# Refining a minibinder against a Campylobacterales PIN domain

The binder covers a largely helical surface of a PIN domain-containing protein from Campylobacterales, where a hydrophobic patch is bordered by charged side chains. All structures and outcomes here are computed, and experiments could tell a different story.

Target sequence: MKTIYLLDTNIISYLADPNSPYRDKIKKKLLSLSEDDIVSVSIITLYELSYGLNTFDGASENKYIFEDGLMFIREYLDIYSLDIAEVDIFGILKSEYKESTGIAKTAIKKKDLDFLILATAINHNAVLVSNDTIFSKIAQTSPNLKYENWTK

Starting binder, 70 residues: SLSSVQRYGTNLNGVDMLPELRKIEDIDEVKKIIQEELDKTENPEAKEVAKKFFDRQLKHLEKAQKEKKQ

Structure prediction before any mutation:
Amino acid sequence: MKTIYLLDTNIISYLADPNSPYRDKIKKKLLSLSEDDIVSVSIITLYELSYGLNTFDGASENKYIFEDGLMFIREYLDIYSLDIAEVDIFGILKSEYKESTGIAKTAIKKKDLDFLILATAINHNAVLVSNDTIFSKIAQTSPNLKYENWTK
Amino acid sequence: SLSSVQRYGTNLNGVDMLPELRKIEDIDEVKKIIQEELDKTENPEAKEVAKKFFDRQLKHLEKAQKEKKQ
């Protein structure tokens, strides 16, 4: 049976950076996947990498991280656009997170990109791959979220 | 035909080489090392992935060397 893995922006960035402290662990896990498995990203990740690419000086090593990731993703990975089916998933999960944690309105707004990526993962029945602890918390209360942290 | 996992692995092997390639000041030596790595790669799909990766990185290495000399 094939599994869809949706890598978040941080995971992509760690893989692209040869000096990242998590890179070897993430790479080892990636290479252990079945050849039938699908590696994918949300279009939100492309937006984030594009912004990152355009904020660095021309010779910065960090610019290479975002440029390589963007080019590789465009060429070789499955990319999921946002879908109308994800609108209610986004709203419900964001509201539930605010209620259960008491997070301030201004602070939860900073997590909107995470909730968009999350909704895409659920819509495709994908395993969301991330090191952000928000997703481990959400997985405890949402049975539809499959989550893995490849930095551990 | 290579899987997405195998294509990603090939690209990441190239990323692994970047720290050492960045230490080399002679750009012709860098190009020689890259060509040797490409020549070792027999699978044509893997070679294409690696070549695209190194083409991108070589442009950045050349630009960075020119800026250091100014």

The binder's first helix lies across the target's Leu15, Leu30, Val39 and Phe72 and reaches the basic Arg23 and Lys27. Its third helix faces the target from Tyr64 to Tyr76. Each mutant edits the binder and is compared with the reference, the best design so far.

## 1. Glu48→Phe

Glu48→Phe is predicted to be very damaging. In the third helix, Glu48 only grazes the target's Tyr76, and with phenylalanine the binder has no reliable placement. So slight a contact does not explain the loss, though a bulky ring may fit poorly here.

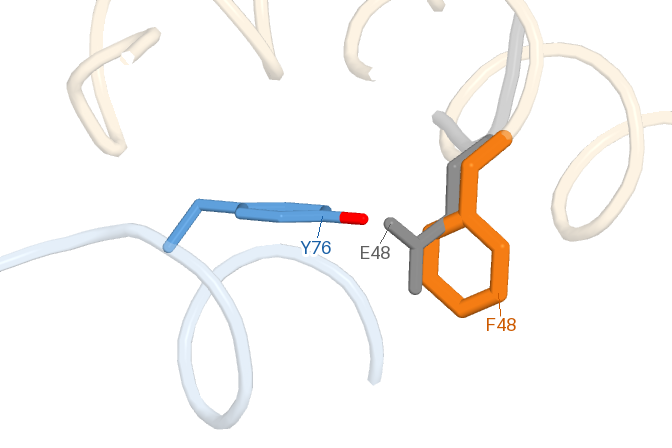
Glu48→Phe overlaid on the reference pose near target Tyr76, with the old side chain gray, the new one orange and target residues blue. In every panel, a dashed line is a polar contact in that particular model; the description keeps to bonds found in a majority of the models.

## 2. Lys52→Leu

With Lys52→Leu, predicted affinity decreases sharply. This third-helix lysine forms a salt bridge with the target's Glu75. Leucine cannot pair with a carboxylate, which may be why the mutant finds no dependable pose.

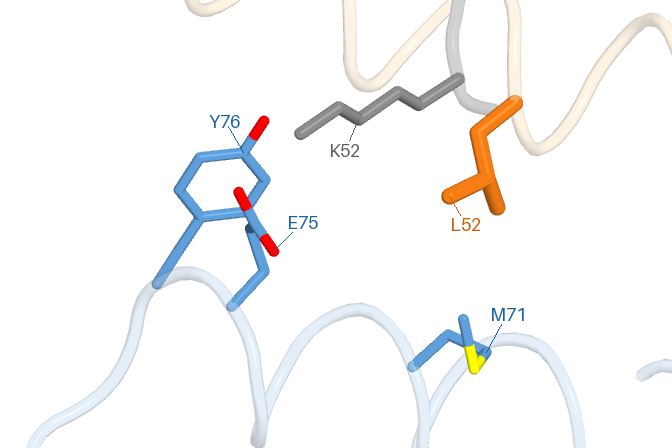
Lys52→Leu overlaid on the reference pose, with target Met71, Glu75 and Tyr76.

## 3. Leu12→Arg

Leu12→Arg is computed to be highly unfavorable. Leu12, in the first helix, rests against the target's Leu15 and Lys27 and shares a backbone hydrogen bond with Arg23. Arginine leaves the complex uncertain, plausibly because it brings positive charge to a hydrophobic contact between basic residues.

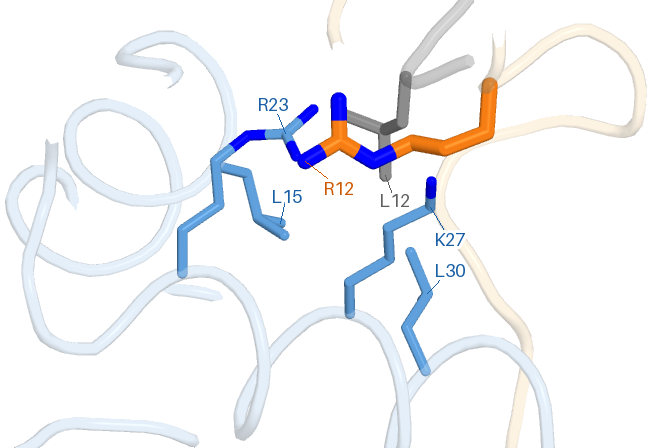
Leu12→Arg overlaid on the reference pose, with target Leu15, Arg23, Lys27 and Leu30.

## 4. Tyr8→Phe, Asn13→Gln and Arg56→Gln

Together, Tyr8→Phe, Asn13→Gln and Arg56→Gln are predicted to impair binding severely. In the reference, Tyr8 nestles among the target's Ile12, Leu15, Leu30, Val39, Phe72 and Leu77. Asn13 hydrogen-bonds to target Lys27, while Arg56 pairs with Asp68 and touches Met71.

The mutant drops a hydroxyl, lengthens an amide and removes a charge. No trustworthy pose emerges, and the blame cannot be assigned to one edit.

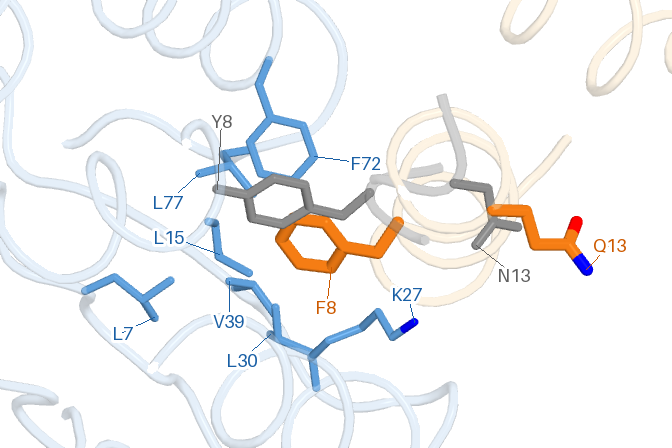
Tyr8→Phe and Asn13→Gln, with target Leu7, Leu15, Lys27, Leu30, Val39, Phe72 and Leu77.

## 5. Val49→Ile

Val49→Ile is predicted to be advantageous. From the third helix, valine touches the target's Tyr76, whereas isoleucine also reaches Phe72. Binder Arg7 gains a hydrogen bond to the backbone of Tyr76 too. The extra carbon probably fills space beside these rings while keeping valine's branched shape. This mutant becomes the reference.

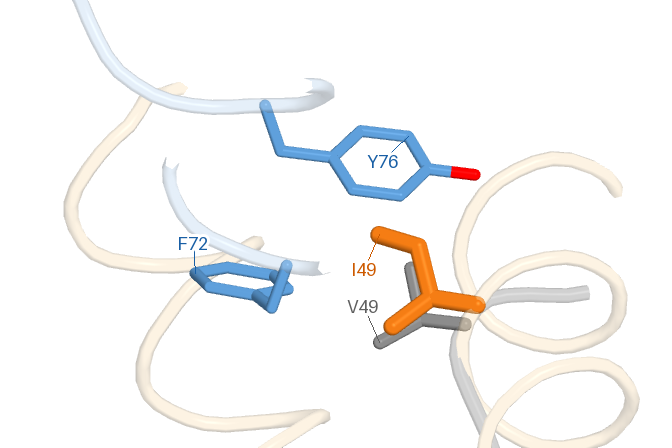
Val49→Ile beside target Phe72 and Tyr76.

## 6. Phe53→Asn

After Phe53→Asn, the modelled interaction gets much weaker. The phenylalanine, a helical turn beyond Ile49, lies against the target's Asp68, and the mutant has no settled pose. A small polar amide probably cannot replace the ring's broad packing surface.

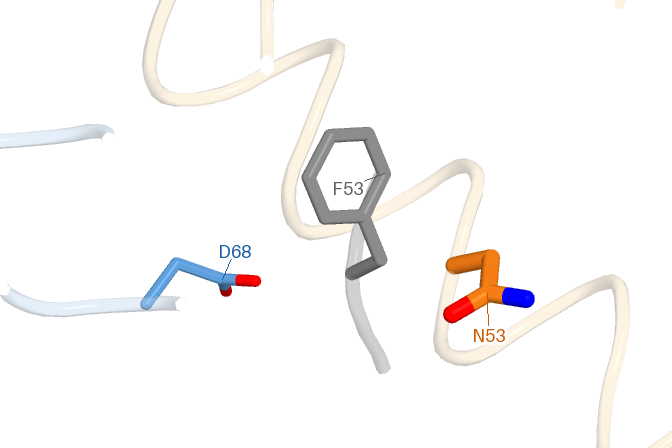
Phe53→Asn overlaid on the reference pose, with target Asp68.

## 7. Arg56→Lys

Arg56→Lys brings a steep decrease in predicted affinity. Arg56 lies along the target's Asp68 and Met71 and forms a salt bridge with Asp68. Lysine keeps the charge, yet the binder's position becomes uncertain. The site seems to need arginine's reach or its flat guanidinium group, which the glutamine in mutant 4 also lacks.

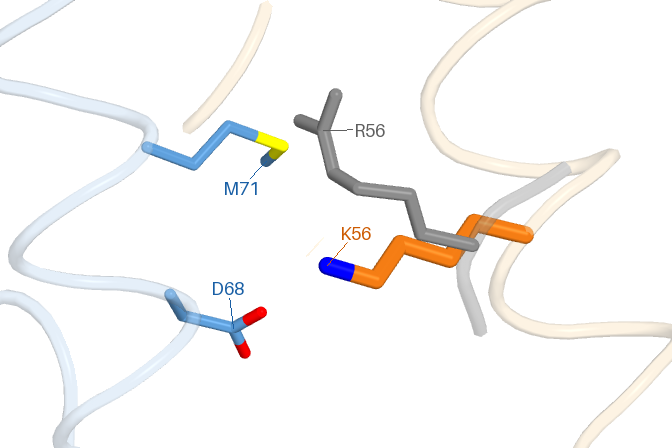
Arg56→Lys beside target Asp68 and Met71.

## 8. Gln57→Met

Gln57→Met is predicted to impair binding greatly. This third-helix glutamine hydrogen-bonds to the backbone of the target's Tyr64. Methionine is similar in size but has no amide to donate that bond, a likely reason why no convincing complex results.

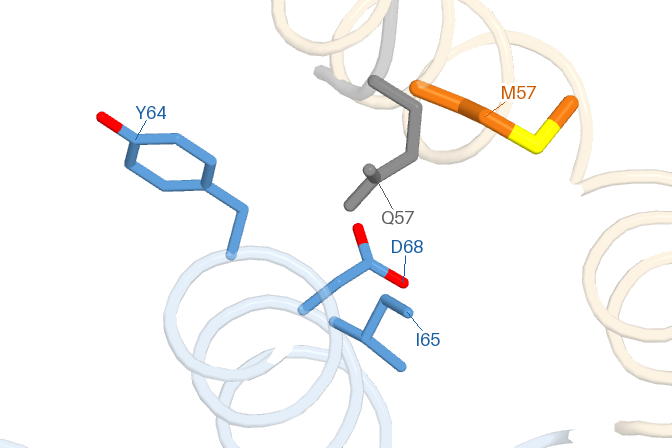
Gln57→Met overlaid on the reference pose, with target Tyr64, Ile65 and Asp68.

## 9. Arg7→Met, Asn11→Phe and Glu48→Ala

The combination of Arg7→Met, Asn11→Phe and Glu48→Ala is computed to be favorable. Met7 retains arginine's packing against the target's Phe72 and Tyr76 but gives up the hydrogen bond to the latter's backbone. Where Asn11 touches only Phe72, Phe11 also covers Asp68 and Gly69. Binder Val15 gains contact with target Ile65.

Glu48 sits near the target's like-charged Glu75, while Ala48 makes no lasting contact. Wider packing and relief of repulsion could both help, and alanine avoids the bulk introduced in mutant 1. No edit can be credited alone, and all three enter the reference.

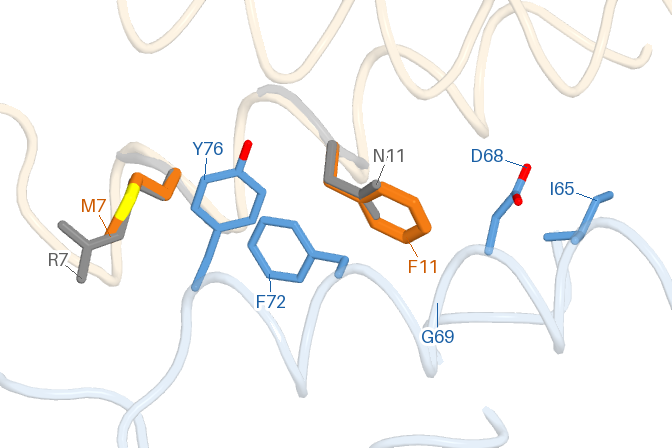
Asn11→Phe and Arg7→Met, with target Ile65, Asp68, Gly69, Phe72 and Tyr76.

## 10. Leu12→Phe, Asp16→Gln and Leu18→Val

With Leu12→Phe, Asp16→Gln and Leu18→Val in the first helix, the modelled interaction gets far weaker. The mutant cannot be placed reliably. Phenylalanine may crowd leucine's seat by the target's Leu15 and Lys27. Glutamine lacks the charge for Asp16's salt bridges with Arg23 and Lys27, and valine shortens the side chain that meets Ile65. Any of these could be responsible.

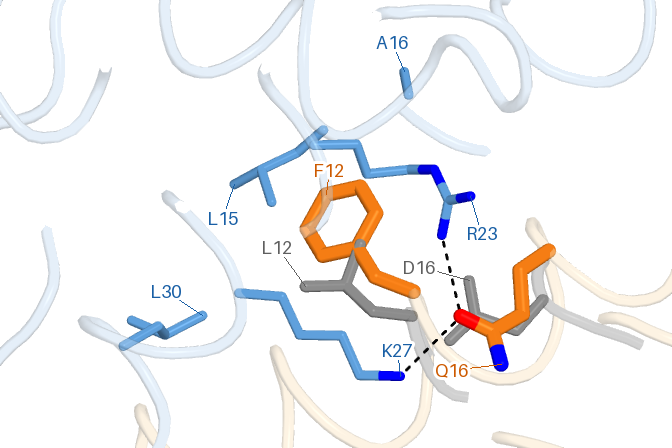
Leu12→Phe and Asp16→Gln, with target Leu15, Ala16, Arg23, Lys27 and Leu30.

## 11. Phe11→Met, Leu18→Ala and Gln57→Ala

Phe11→Met, Leu18→Ala and Gln57→Ala are jointly predicted to be very damaging. Met11 keeps the target's Phe72 but loses Asp68 and Gly69, while Ala18 still touches Ile65. Ala57 merely brushes Asp68, forfeiting glutamine's hydrogen bonds to that residue and the Tyr64 backbone.

Elsewhere, binder Met7, Tyr8 and Asn13 lose contact with target Phe72, Leu15 and Lys27, respectively. The result fits a need for the amide at 57, as in mutant 8, but does not isolate it.

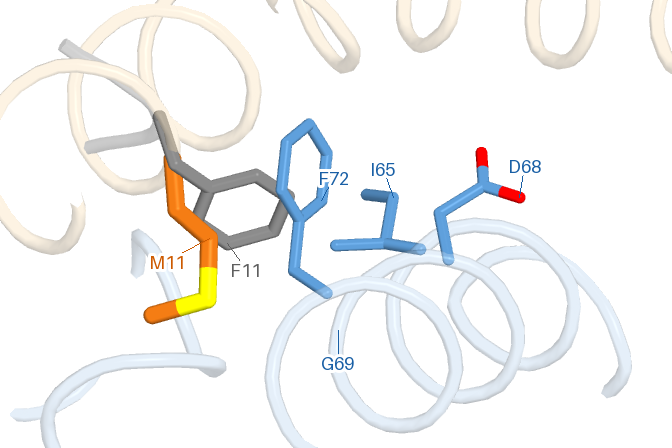
Phe11→Met beside target Ile65, Asp68, Gly69 and Phe72.

## 12. Leu12→Val

Predicted affinity decreases greatly with Leu12→Val. Valine keeps leucine's contacts with the target's Leu15, Lys27 and Arg23, but the surroundings shift. Binder Ser4, Met7 and Tyr8 part from target Val39, Phe72 and Leu15, respectively. Binder Val5, Asp16 and Lys52 gain packing on Val39, Lys27 and Met71, evidently without compensating. The shorter side chain may seat the helix differently.

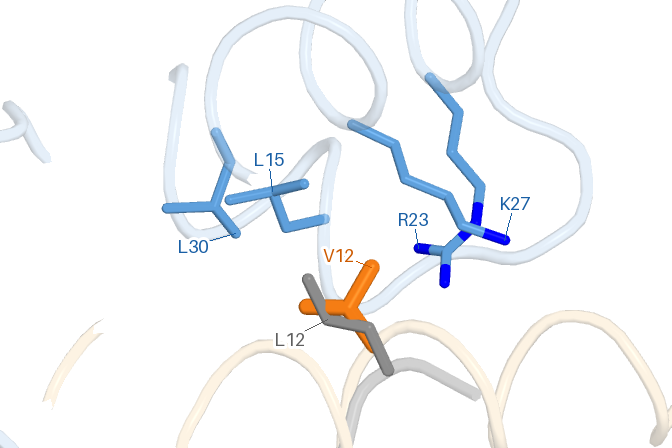
Leu12→Val with target Leu15, Arg23, Lys27 and Leu30.

## 13. His60→Ile

His60→Ile is predicted to be tolerated, with little net change. Both side chains lean on the target's Tyr64 from the third helix, suggesting that this contact needs no imidazole. Binder Arg56 gains a salt bridge and packing with target Glu67, plus a hydrogen bond to the Tyr64 backbone. Binder Gln57 loses its bond to that backbone, and Lys52 its bond to Tyr76. The reference keeps histidine.

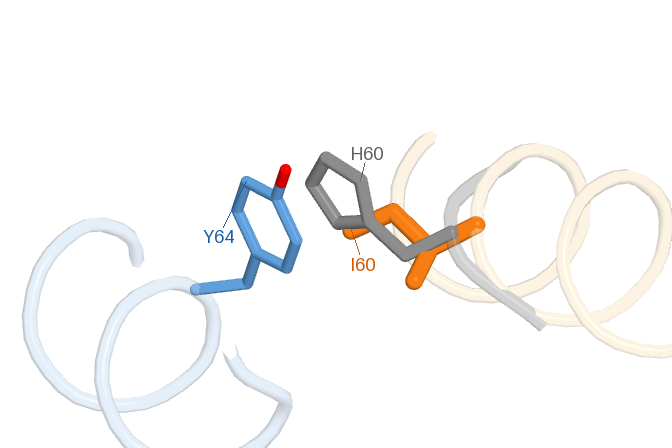
His60→Ile beside target Tyr64.

## 14. Val5→Ile

Val5→Ile is computed to be unfavorable. Early in the first helix, valine touches the target's Leu33, and isoleucine adds Leu30, Leu31, Asp37 and Val39. Binder Lys52 and Phe53 also gain target Met71 and Phe72. However, binder Ser4, Met7 and Tyr8 lose Val39, Phe72 and Ile12, respectively. The larger side chain may gain its contacts by displacing its neighbors, so touching more residues need not help.

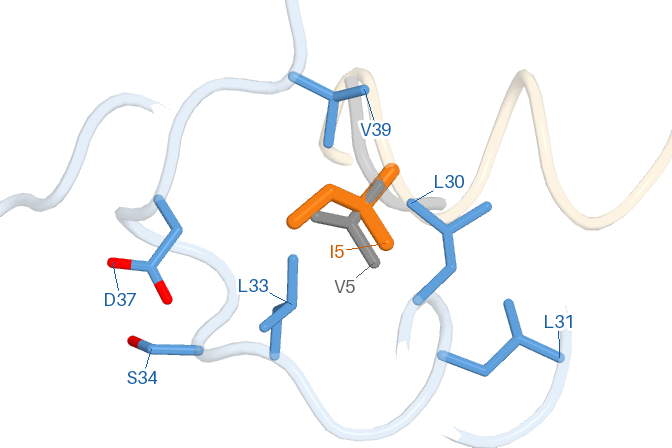
Val5→Ile with target Leu30, Leu31, Leu33, Ser34, Asp37 and Val39.

## 15. Leu12→Met

Leu12→Met is predicted to impair binding. Methionine still meets the target's Leu15 and Lys27, but the backbone hydrogen bond with Arg23 disappears. Alongside the arginine, phenylalanine and valine mutants, this suggests that the site selects for leucine's shape as well as its hydrophobicity.

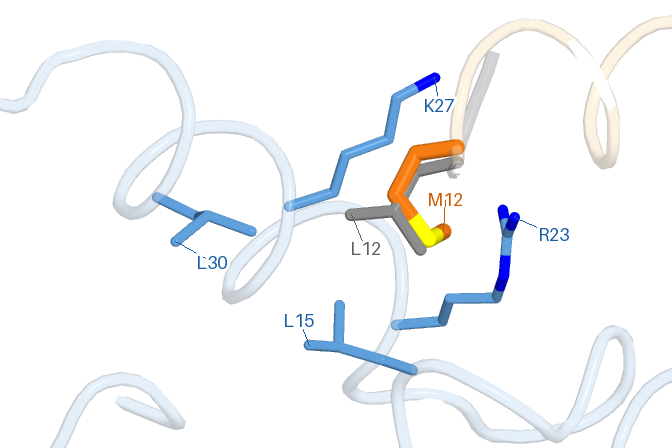
Leu12→Met with target Leu15, Arg23, Lys27 and Leu30.

## 16. Gly14→Val

With Gly14→Val, the modelled interaction gets much stronger. Neither residue makes a persistent target contact from this first-helix position. Instead, binder Phe53 gains packing on the target's Met71, Phe72 and Tyr76, while Ile49 leaves Phe72 and Lys52 loses its hydrogen bond to Tyr76.

The effect appears indirect. Replacing flexible glycine may steady the helix or alter packing within the binder, though the contacts do not establish how. This mutant becomes the reference.

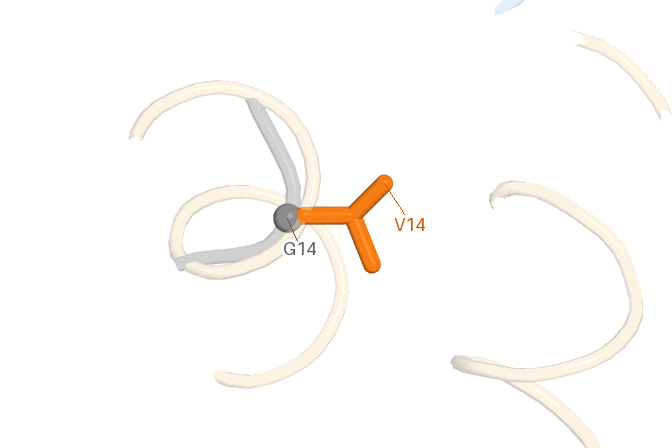
Gly14→Val, with no target residue close enough to be drawn.

## What the predictions favor

Mutant 16 is the best design overall, with a confidently modelled interface and predicted binding far better than the start. It carries Arg7→Met, Asn11→Phe, Gly14→Val, Glu48→Ala and Val49→Ile.

Final binder: SLSSVQMYGTFLNVVDMLPELRKIEDIDEVKKIIQEELDKTENPEAKAIAKKFFDRQLKHLEKAQKEKKQ

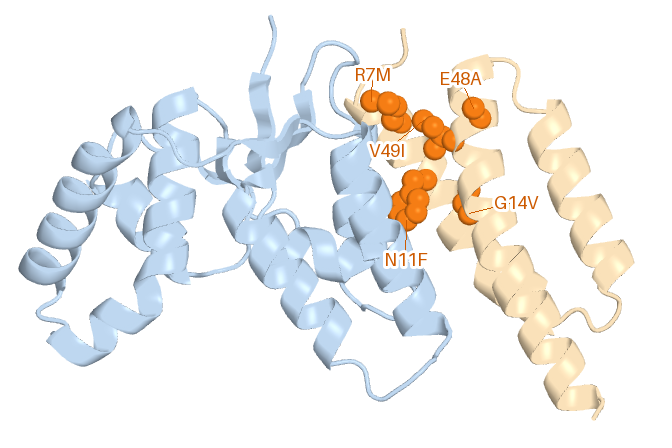
The final complex, with the target pale blue, the binder pale orange and side chains that differ from the start as orange spheres.

The predictions favor a closely fitted hydrophobic center. Binder Tyr8 occupies the patch around target Leu15, Leu30 and Val39, with leucine preferred at binder position 12. Binder Met7, Phe11, Ile49 and Phe53 cover the target's Phe72 and Tyr76 region, although the first two are supported only by combined edits. Valine at 14 seems to help indirectly.

Around this center, the models favor matched polar partners: binder Lys52 for target Glu75, Arg56 for Asp68, and the Gln57 amide for Asp68 and the Tyr64 backbone. Binder Asp16 complements target Arg23 and Lys27, but is never tested alone. Position 60 accepts histidine or isoleucine.

The predictions argue against extra bulk at binder positions 5 and 48, a small polar residue at 53, and removing the charge at 52 or the amide at 57. Even conservative swaps, such as lysine at 56 or valine at 12, are computed to be costly.